Shaping a nanobody against a helix-turn-helix protein

The starting design is a 126-residue nanobody set against a helix-turn-helix domain-containing protein from Rhodobacterales. All structures and binding effects here are computed, and none comes from a laboratory measurement.

Target sequence: MTQQKPEAECEPLNLLADWISREQLAQELGLTSDTLSRWEARRMGPPCTRIGRKTLYRRASVQDWIRAQEQVHPVRKSRGRS

Starting nanobody: QVQLQESGGGLVAAGGSLRLSCAASGNIANIFYMGWYRQAPGKERELVASILRAGITFYADSVKGRFTISRDNAKNTVYLAMASLKPEDTAVYYCAASELLLGGDGDYFPGFKSYWGQGTQVTVSS

Numbering runs sequentially along each chain, not by an antibody scheme. The binder's CDR2 loop hydrogen-bonds through its backbone to target E28 and R59. CDR1 rests against target L29 and I66, while CDR3 covers target L31, W39, M44 and W65 and forms a salt bridge with R38. Framework residues reach target Q63, E70 and V75.

Each candidate makes replacements in the reference, the best binder so far, and is compared with it.

What does Y33P + I56L + L102F do? Y33 in CDR1 contacts target I66, I56 in CDR2 meets target I20 and E28, and L102 in CDR3 has no steady partner. Result: the candidate is predicted to bind worse. P33 and L56 keep their partners and F102 reaches target L31, but binder F32 and Y108 lose their contacts, which may explain the decline.

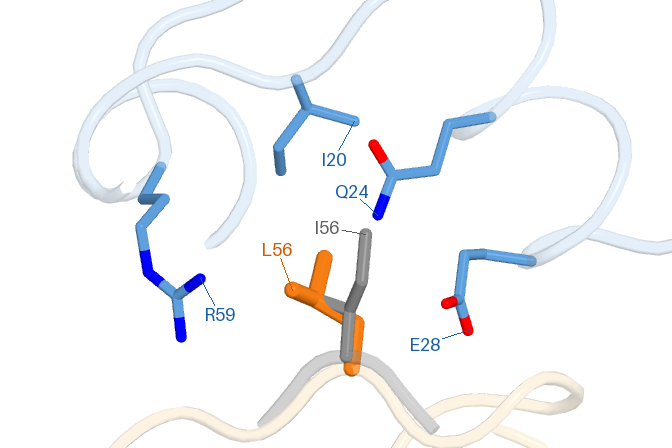
I56L near target I20, Q24, E28 and R59, with the old side chain gray, the new one orange and the target blue. In every panel, a dashed line is a polar contact in that particular model; the description keeps to bonds found in a majority of the models.

How does Y33I + Y108L fare? Y33 touches target I66, while Y108 in CDR3 touches target L31 and hydrogen-bonds to W39 through backbone. Result: a much weaker binder is expected. No reliable bound arrangement emerges, so neither lost ring can be singled out.

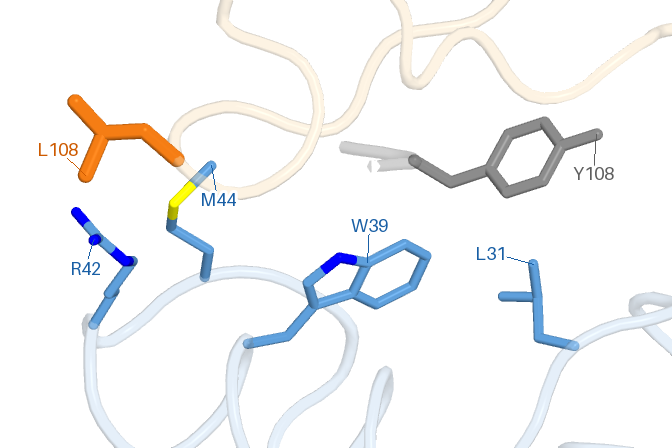
Y108L overlaid on the reference pose, near target L31 and W39.

What about Y33T + I56Y + F58L + F112Y? Besides positions 33 and 56, this alters F58 in CDR2, against target R59, V62 and Q63, and F112 in CDR3, against target W65, I66 and Q69. Result: it is predicted to bind far worse. Its placement is uncertain, leaving the cause open.

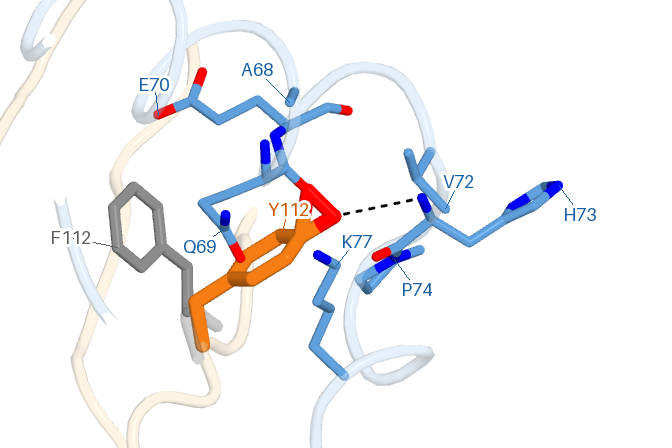
F112Y near target Q69, E70 and H73.

What follows from Y59N + P110K? Binder Y59 in CDR2 grazes target Q63, and P110 in CDR3 nestles among target W39, M44, G45 and W65. Result: predicted binding is about unchanged, and the reference stays. Neither new residue holds a contact and Y108 lets go, but binder F32 gains target I66 and Y33 hydrogen-bonds to target Q63, perhaps compensating.

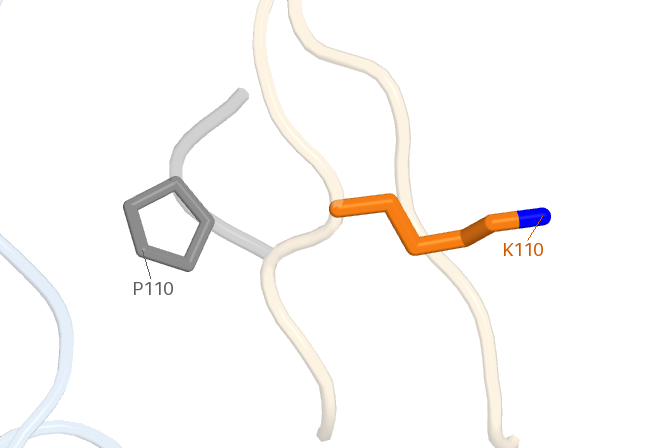
P110K, with the old binder overlaid on the new pose and no target residue close enough to show.

And Y59F + F112I? This removes the hydroxyl from binder Y59, at the edge of target Q63, and the ring that meets target W65, I66 and Q69. Result: the candidate is expected to be a stronger binder and becomes the reference. F59 has no steady partner, I112 lies against target Q69 and E70, and binder F32 gains target I66. A compact, branched side chain may fit this helix better, though the two replacements are not separated.

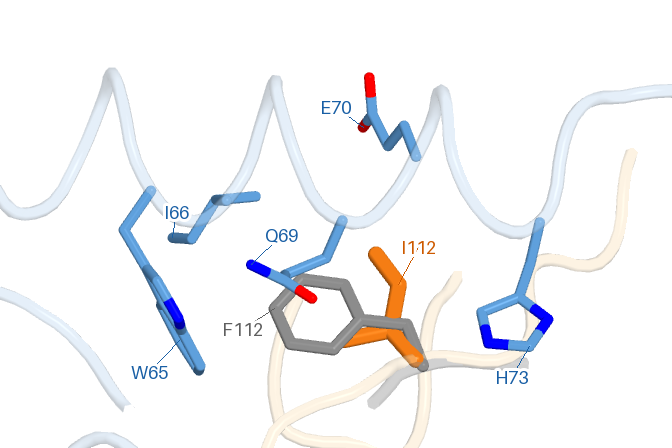
F112I near target W65, I66, Q69 and E70.

Where does F32L + L52F + G55A lead? F32 in CDR1 bridges target L29 and I66. In CDR2, L52 leans on target E28 and the G55 backbone hydrogen-bonds to it. Result: it is predicted to bind much worse, with no dependable pose. Added bulk might crowd E28, or the lost CDR1 ring might matter.

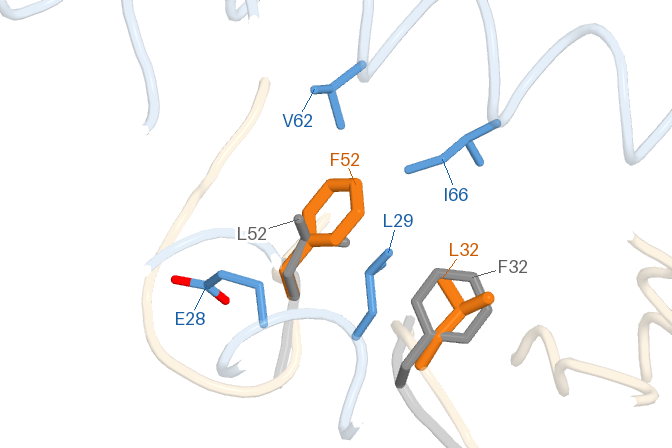
L52F and F32L overlaid on the reference pose, near target E28, L29 and I66.

What happens with L52K + I56L + L101T + P110N? L52 and I56 flank target E28, and P110 meets target W39, M44 and W65. L101 in CDR3 has no steady contact. Result: expect a far weaker binder. The complex is not reliably modelled, so there is no sign that lysine can exploit the charge of E28.

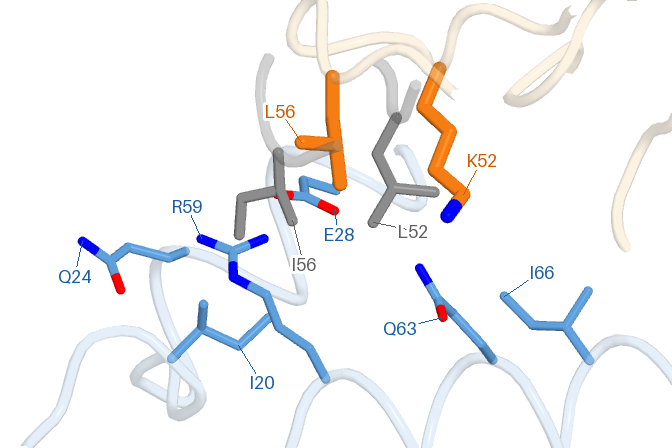
I56L and L52K near target I20, Q24 and E28.

How about F58G + Y108R + F109L? These aromatic residues now contact target R59 and Q63, W39 (lightly), and M44, respectively. Result: the candidate is predicted to bind far worse and finds no clear placement. Removing so many rings plausibly costs packing surface.

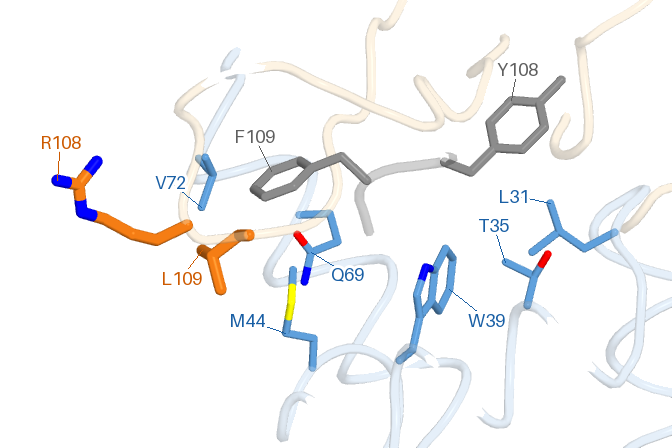
Y108R and F109L overlaid on the reference pose, near target W39 and M44.

What comes of L52R + P110R + S114G? L52 sits by target E28, P110 by target W39, M44 and W65, and S114 in CDR3 brushes target E70. Result: a much weaker binder is expected, and its pose is unresolved. Since an earlier candidate tolerated a positive charge at 110, that charge alone is an unconvincing explanation.

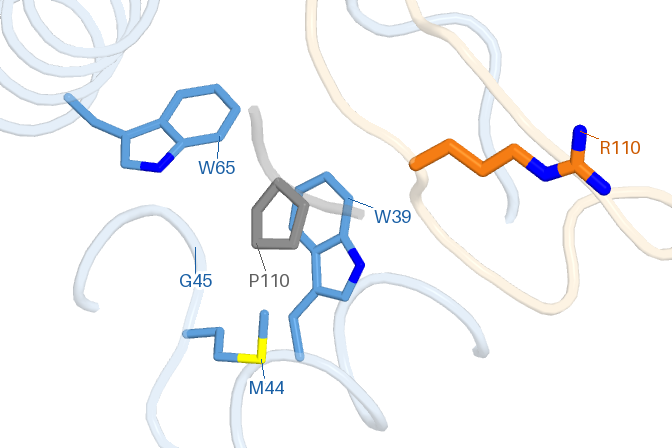
P110R overlaid on the reference pose, near target W39, M44 and W65.

How does F32L + F58I + S114T compare? F32 covers target L29 and I66, F58 covers target R59 and Q63, and S114 skims target E70. Result: it is predicted to bind much worse, without a trustworthy pose. Being hydrophobic may not suffice where flat rings sat.

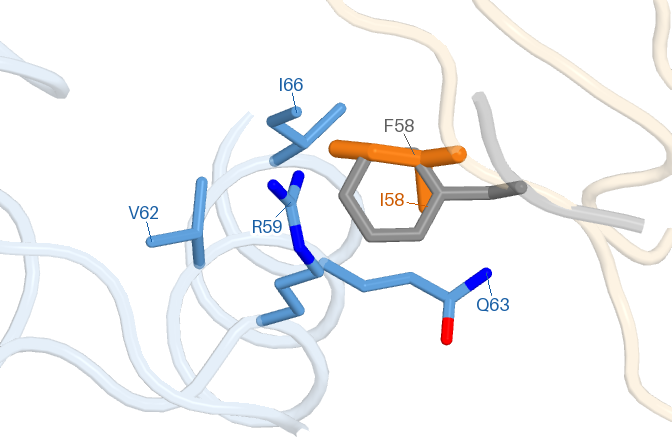
F58I near target R59, V62 and Q63.

What does Y33P + E99K + Y108D bring? Y33 touches target I66, E99 in CDR3 has no steady partner, and Y108 grazes target W39. Result: the candidate is expected to be a far weaker binder. P33 and K99 hold no contact, and D108 only skims target R42 and M44. Binder R53 and F58 gain target L29 and V62, respectively, so the contacts do not readily explain so large a drop.

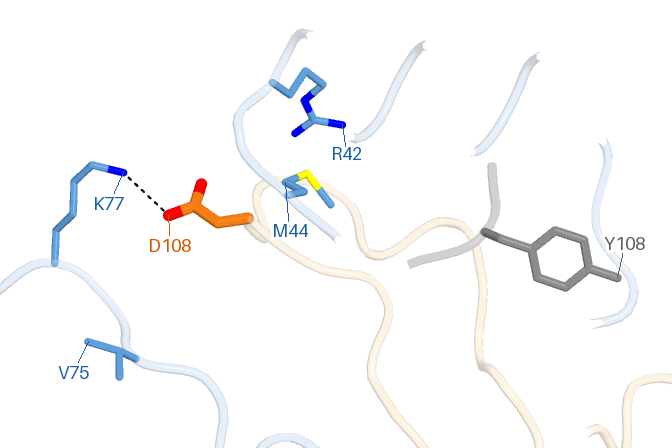
Y108D near target R42 and M44, with the old binder overlaid on the new pose.

And L101M + S114Y? L101 has no regular partner, and S114 lies at the margin of target E70. Result: it is predicted to bind worse. M101 stays free, while Y114 meets target Q69 and E70 and hydrogen-bonds to the I66 backbone. Binder F109 gains target W39, W65 and Q69, but P110 leaves target W39 and M44. The new ring may shift CDR3 at a net cost.

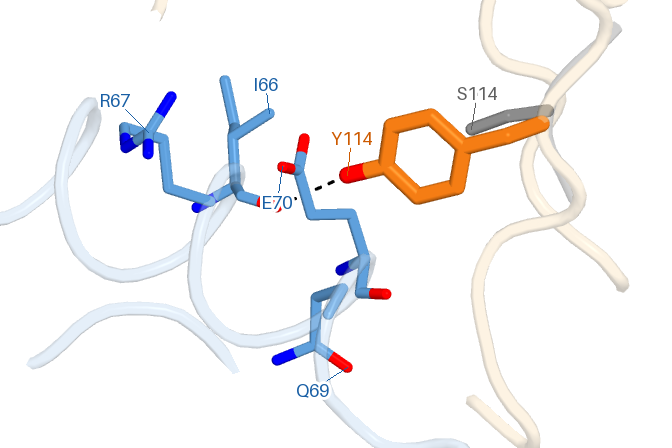
S114Y near target I66, Q69 and E70.

What is the effect of I56V + F58H + F109R? I56 contacts target I20, Q24 and E28, F58 target R59 and Q63, and F109 target M44. Result: a far weaker binder is expected, with no convincing placement. Each replacement reduces hydrophobic character, a possible shared cause.

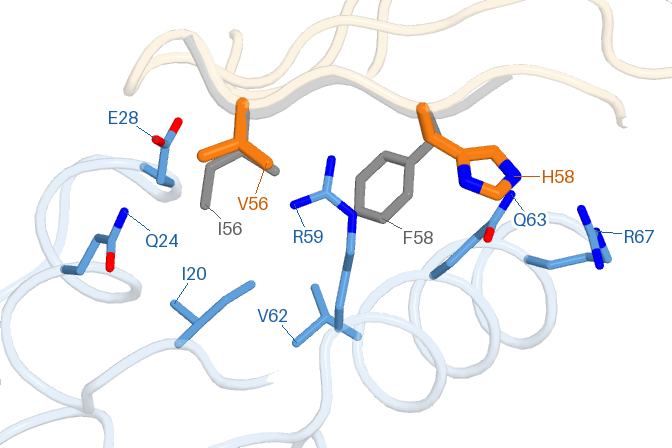
I56V and F58H overlaid on the reference pose, near target I20, E28, R59 and Q63.

What about Y33L + A54N + G55R + I112H? Y33 meets target I66, the A54 and G55 backbones hydrogen-bond to target E28, and I112 meets target Q69 and E70. Result: the candidate is predicted to bind much worse. Its pose is uncertain, but larger residues could disturb the CDR2 turn around E28.

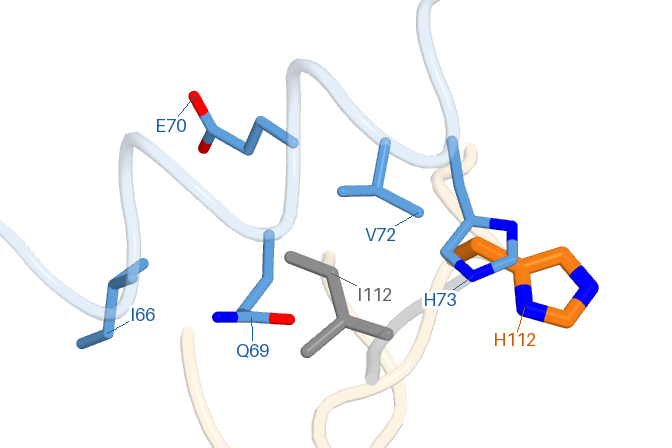
I112H overlaid on the reference pose, near target Q69 and E70.

How does F58Q + L101Y turn out? F58 rests on target R59 and Q63, while L101 makes no lasting contact. Result: expect a much weaker binder, with no reliable pose. Glutamine may be a poor substitute for a ring lying along those long side chains, though Y101 could also contribute.

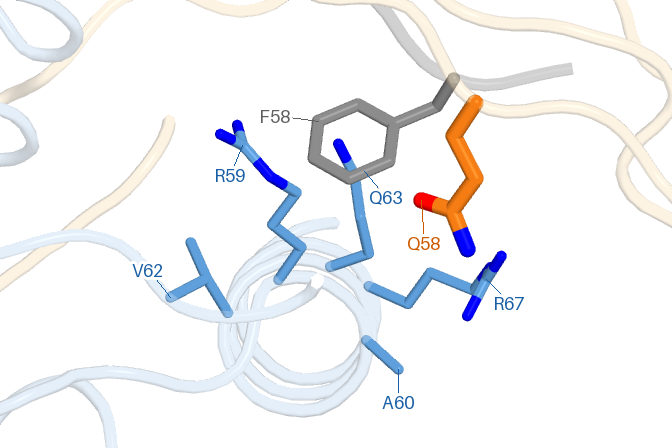
F58Q near target R59, V62 and Q63.

What follows from R53L + L100F + L102F + K113R? R53 in CDR2 hydrogen-bonds to target E28 through backbone and touches G30. In CDR3, L100 meets target L31, W39 and W65, while L102 and K113 lack steady partners. Result: it is predicted to bind better and becomes the reference. L53 keeps the backbone bonds, F100 adds target L29, and binder D107 hydrogen-bonds to target T35. F102 and R113 remain free. Fuller packing of the hydrophobic patch by F100 is a plausible, unisolated cause.

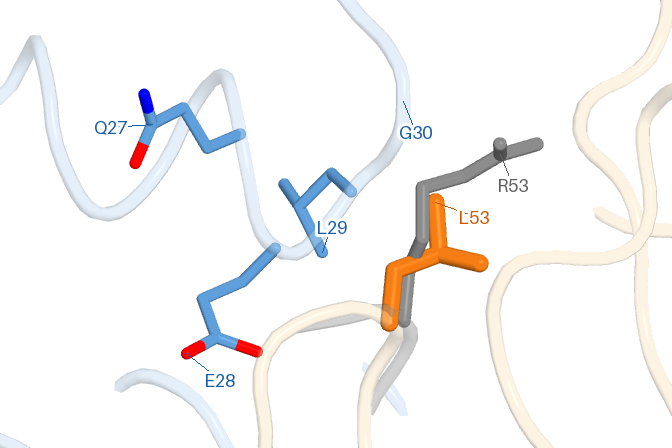
R53L near target E28, L29 and G30.

Where does L53V + I56A lead? Both old residues touch target E28 and bond to it through backbone, and I56 also covers target I20. Result: the candidate is expected to be a far weaker binder. V53 moves onto target L29, A56 no longer reaches I20, and binder A54 loses its bond to E28. The shorter side chains probably support the loop less well.

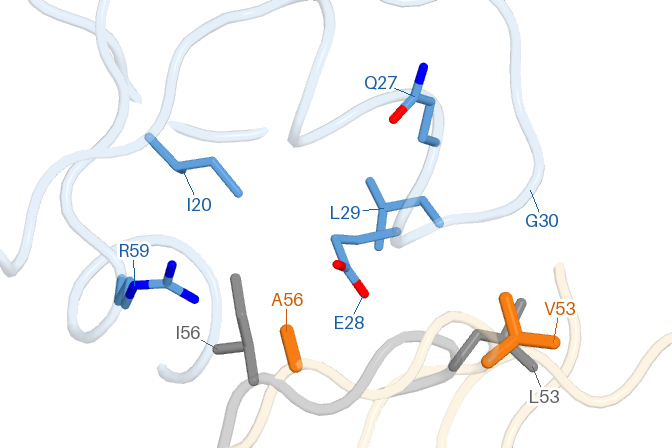
L53V and I56A near target I20, E28 and L29.

What does A29F + Y33L + S114K do? Binder A29 in CDR1 has no steady contact, Y33 touches target I66, and S114 now hydrogen-bonds to target E70. Result: it is predicted to bind better and becomes the reference. K114 forms a salt bridge with E70, and binder S98 adds a hydrogen bond there. F29 stays free and L33 only brushes target I66 and E70. The charge pairing may outweigh the bonds lost from binder L53 to target E28 and from D107 to target T35.

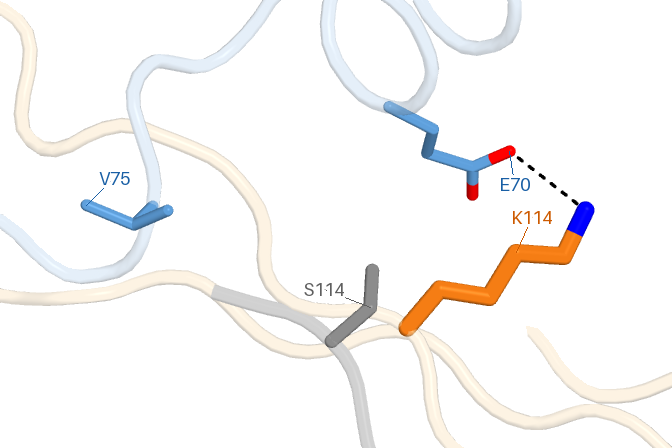
S114K near target E70 and V75.

And F58L + F100Q? F58 lies on target R59 and Q63, and F100 among target L29, L31, W39 and W65. Result: a much weaker binder is expected. L58 keeps only Q63, Q100 loses both tryptophans, and binder D107 loses its salt bridge to target R38. A polar amide likely suits this hydrophobic patch poorly.

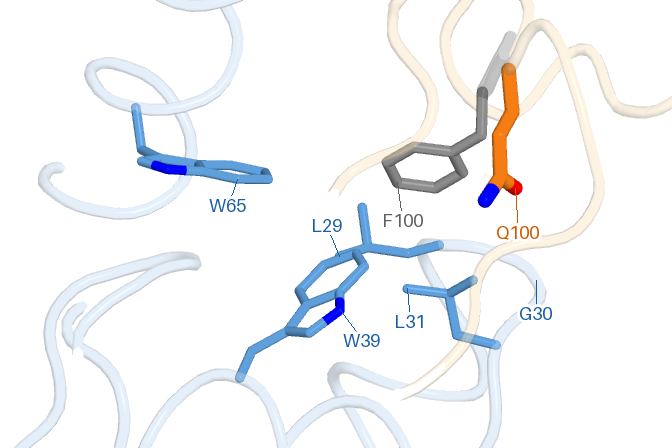
F100Q near target L29, L31, W39 and W65.

The best design overall carries A29F + Y33L + R53L + Y59F + L100F + L102F + F112I + K113R + S114K. It is predicted to bind far better than the start, with a confidently modelled interface.

Final nanobody: QVQLQESGGGLVAAGGSLRLSCAASGNIFNIFLMGWYRQAPGKERELVASILLAGITFFADSVKGRFTISRDNAKNTVYLAMASLKPEDTAVYYCAASEFLFGGDGDYFPGIRKYWGQGTQVTVSS

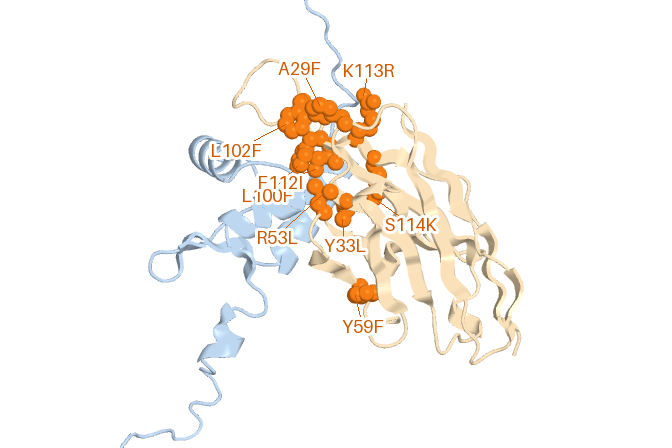
The final complex, with the target pale blue, the binder pale orange and side chains that differ from the start as orange spheres.

Because replacements came in groups, the lessons for single positions are inferences. The predictions favor a CDR2 backbone wrapped around target E28, with small residues at binder 54 and 55, leucine at 52 and 53, and isoleucine at 56 reaching target I20. They favor phenylalanine at binder 32 against target L29 and I66, at 58 against target R59 and Q63, and at 100 against target L29, L31, W39 and W65. Isoleucine at binder 112 suits the target helix around Q69, and charges pair well at binder D107 with target R38 and binder K114 with target E70.

The predictions argue against enlarging the CDR2 turn, shortening its hydrophobic side chains or making position 100 polar. Every candidate that replaces binder F32, L52 or F58 is predicted to bind far worse, so those are best kept.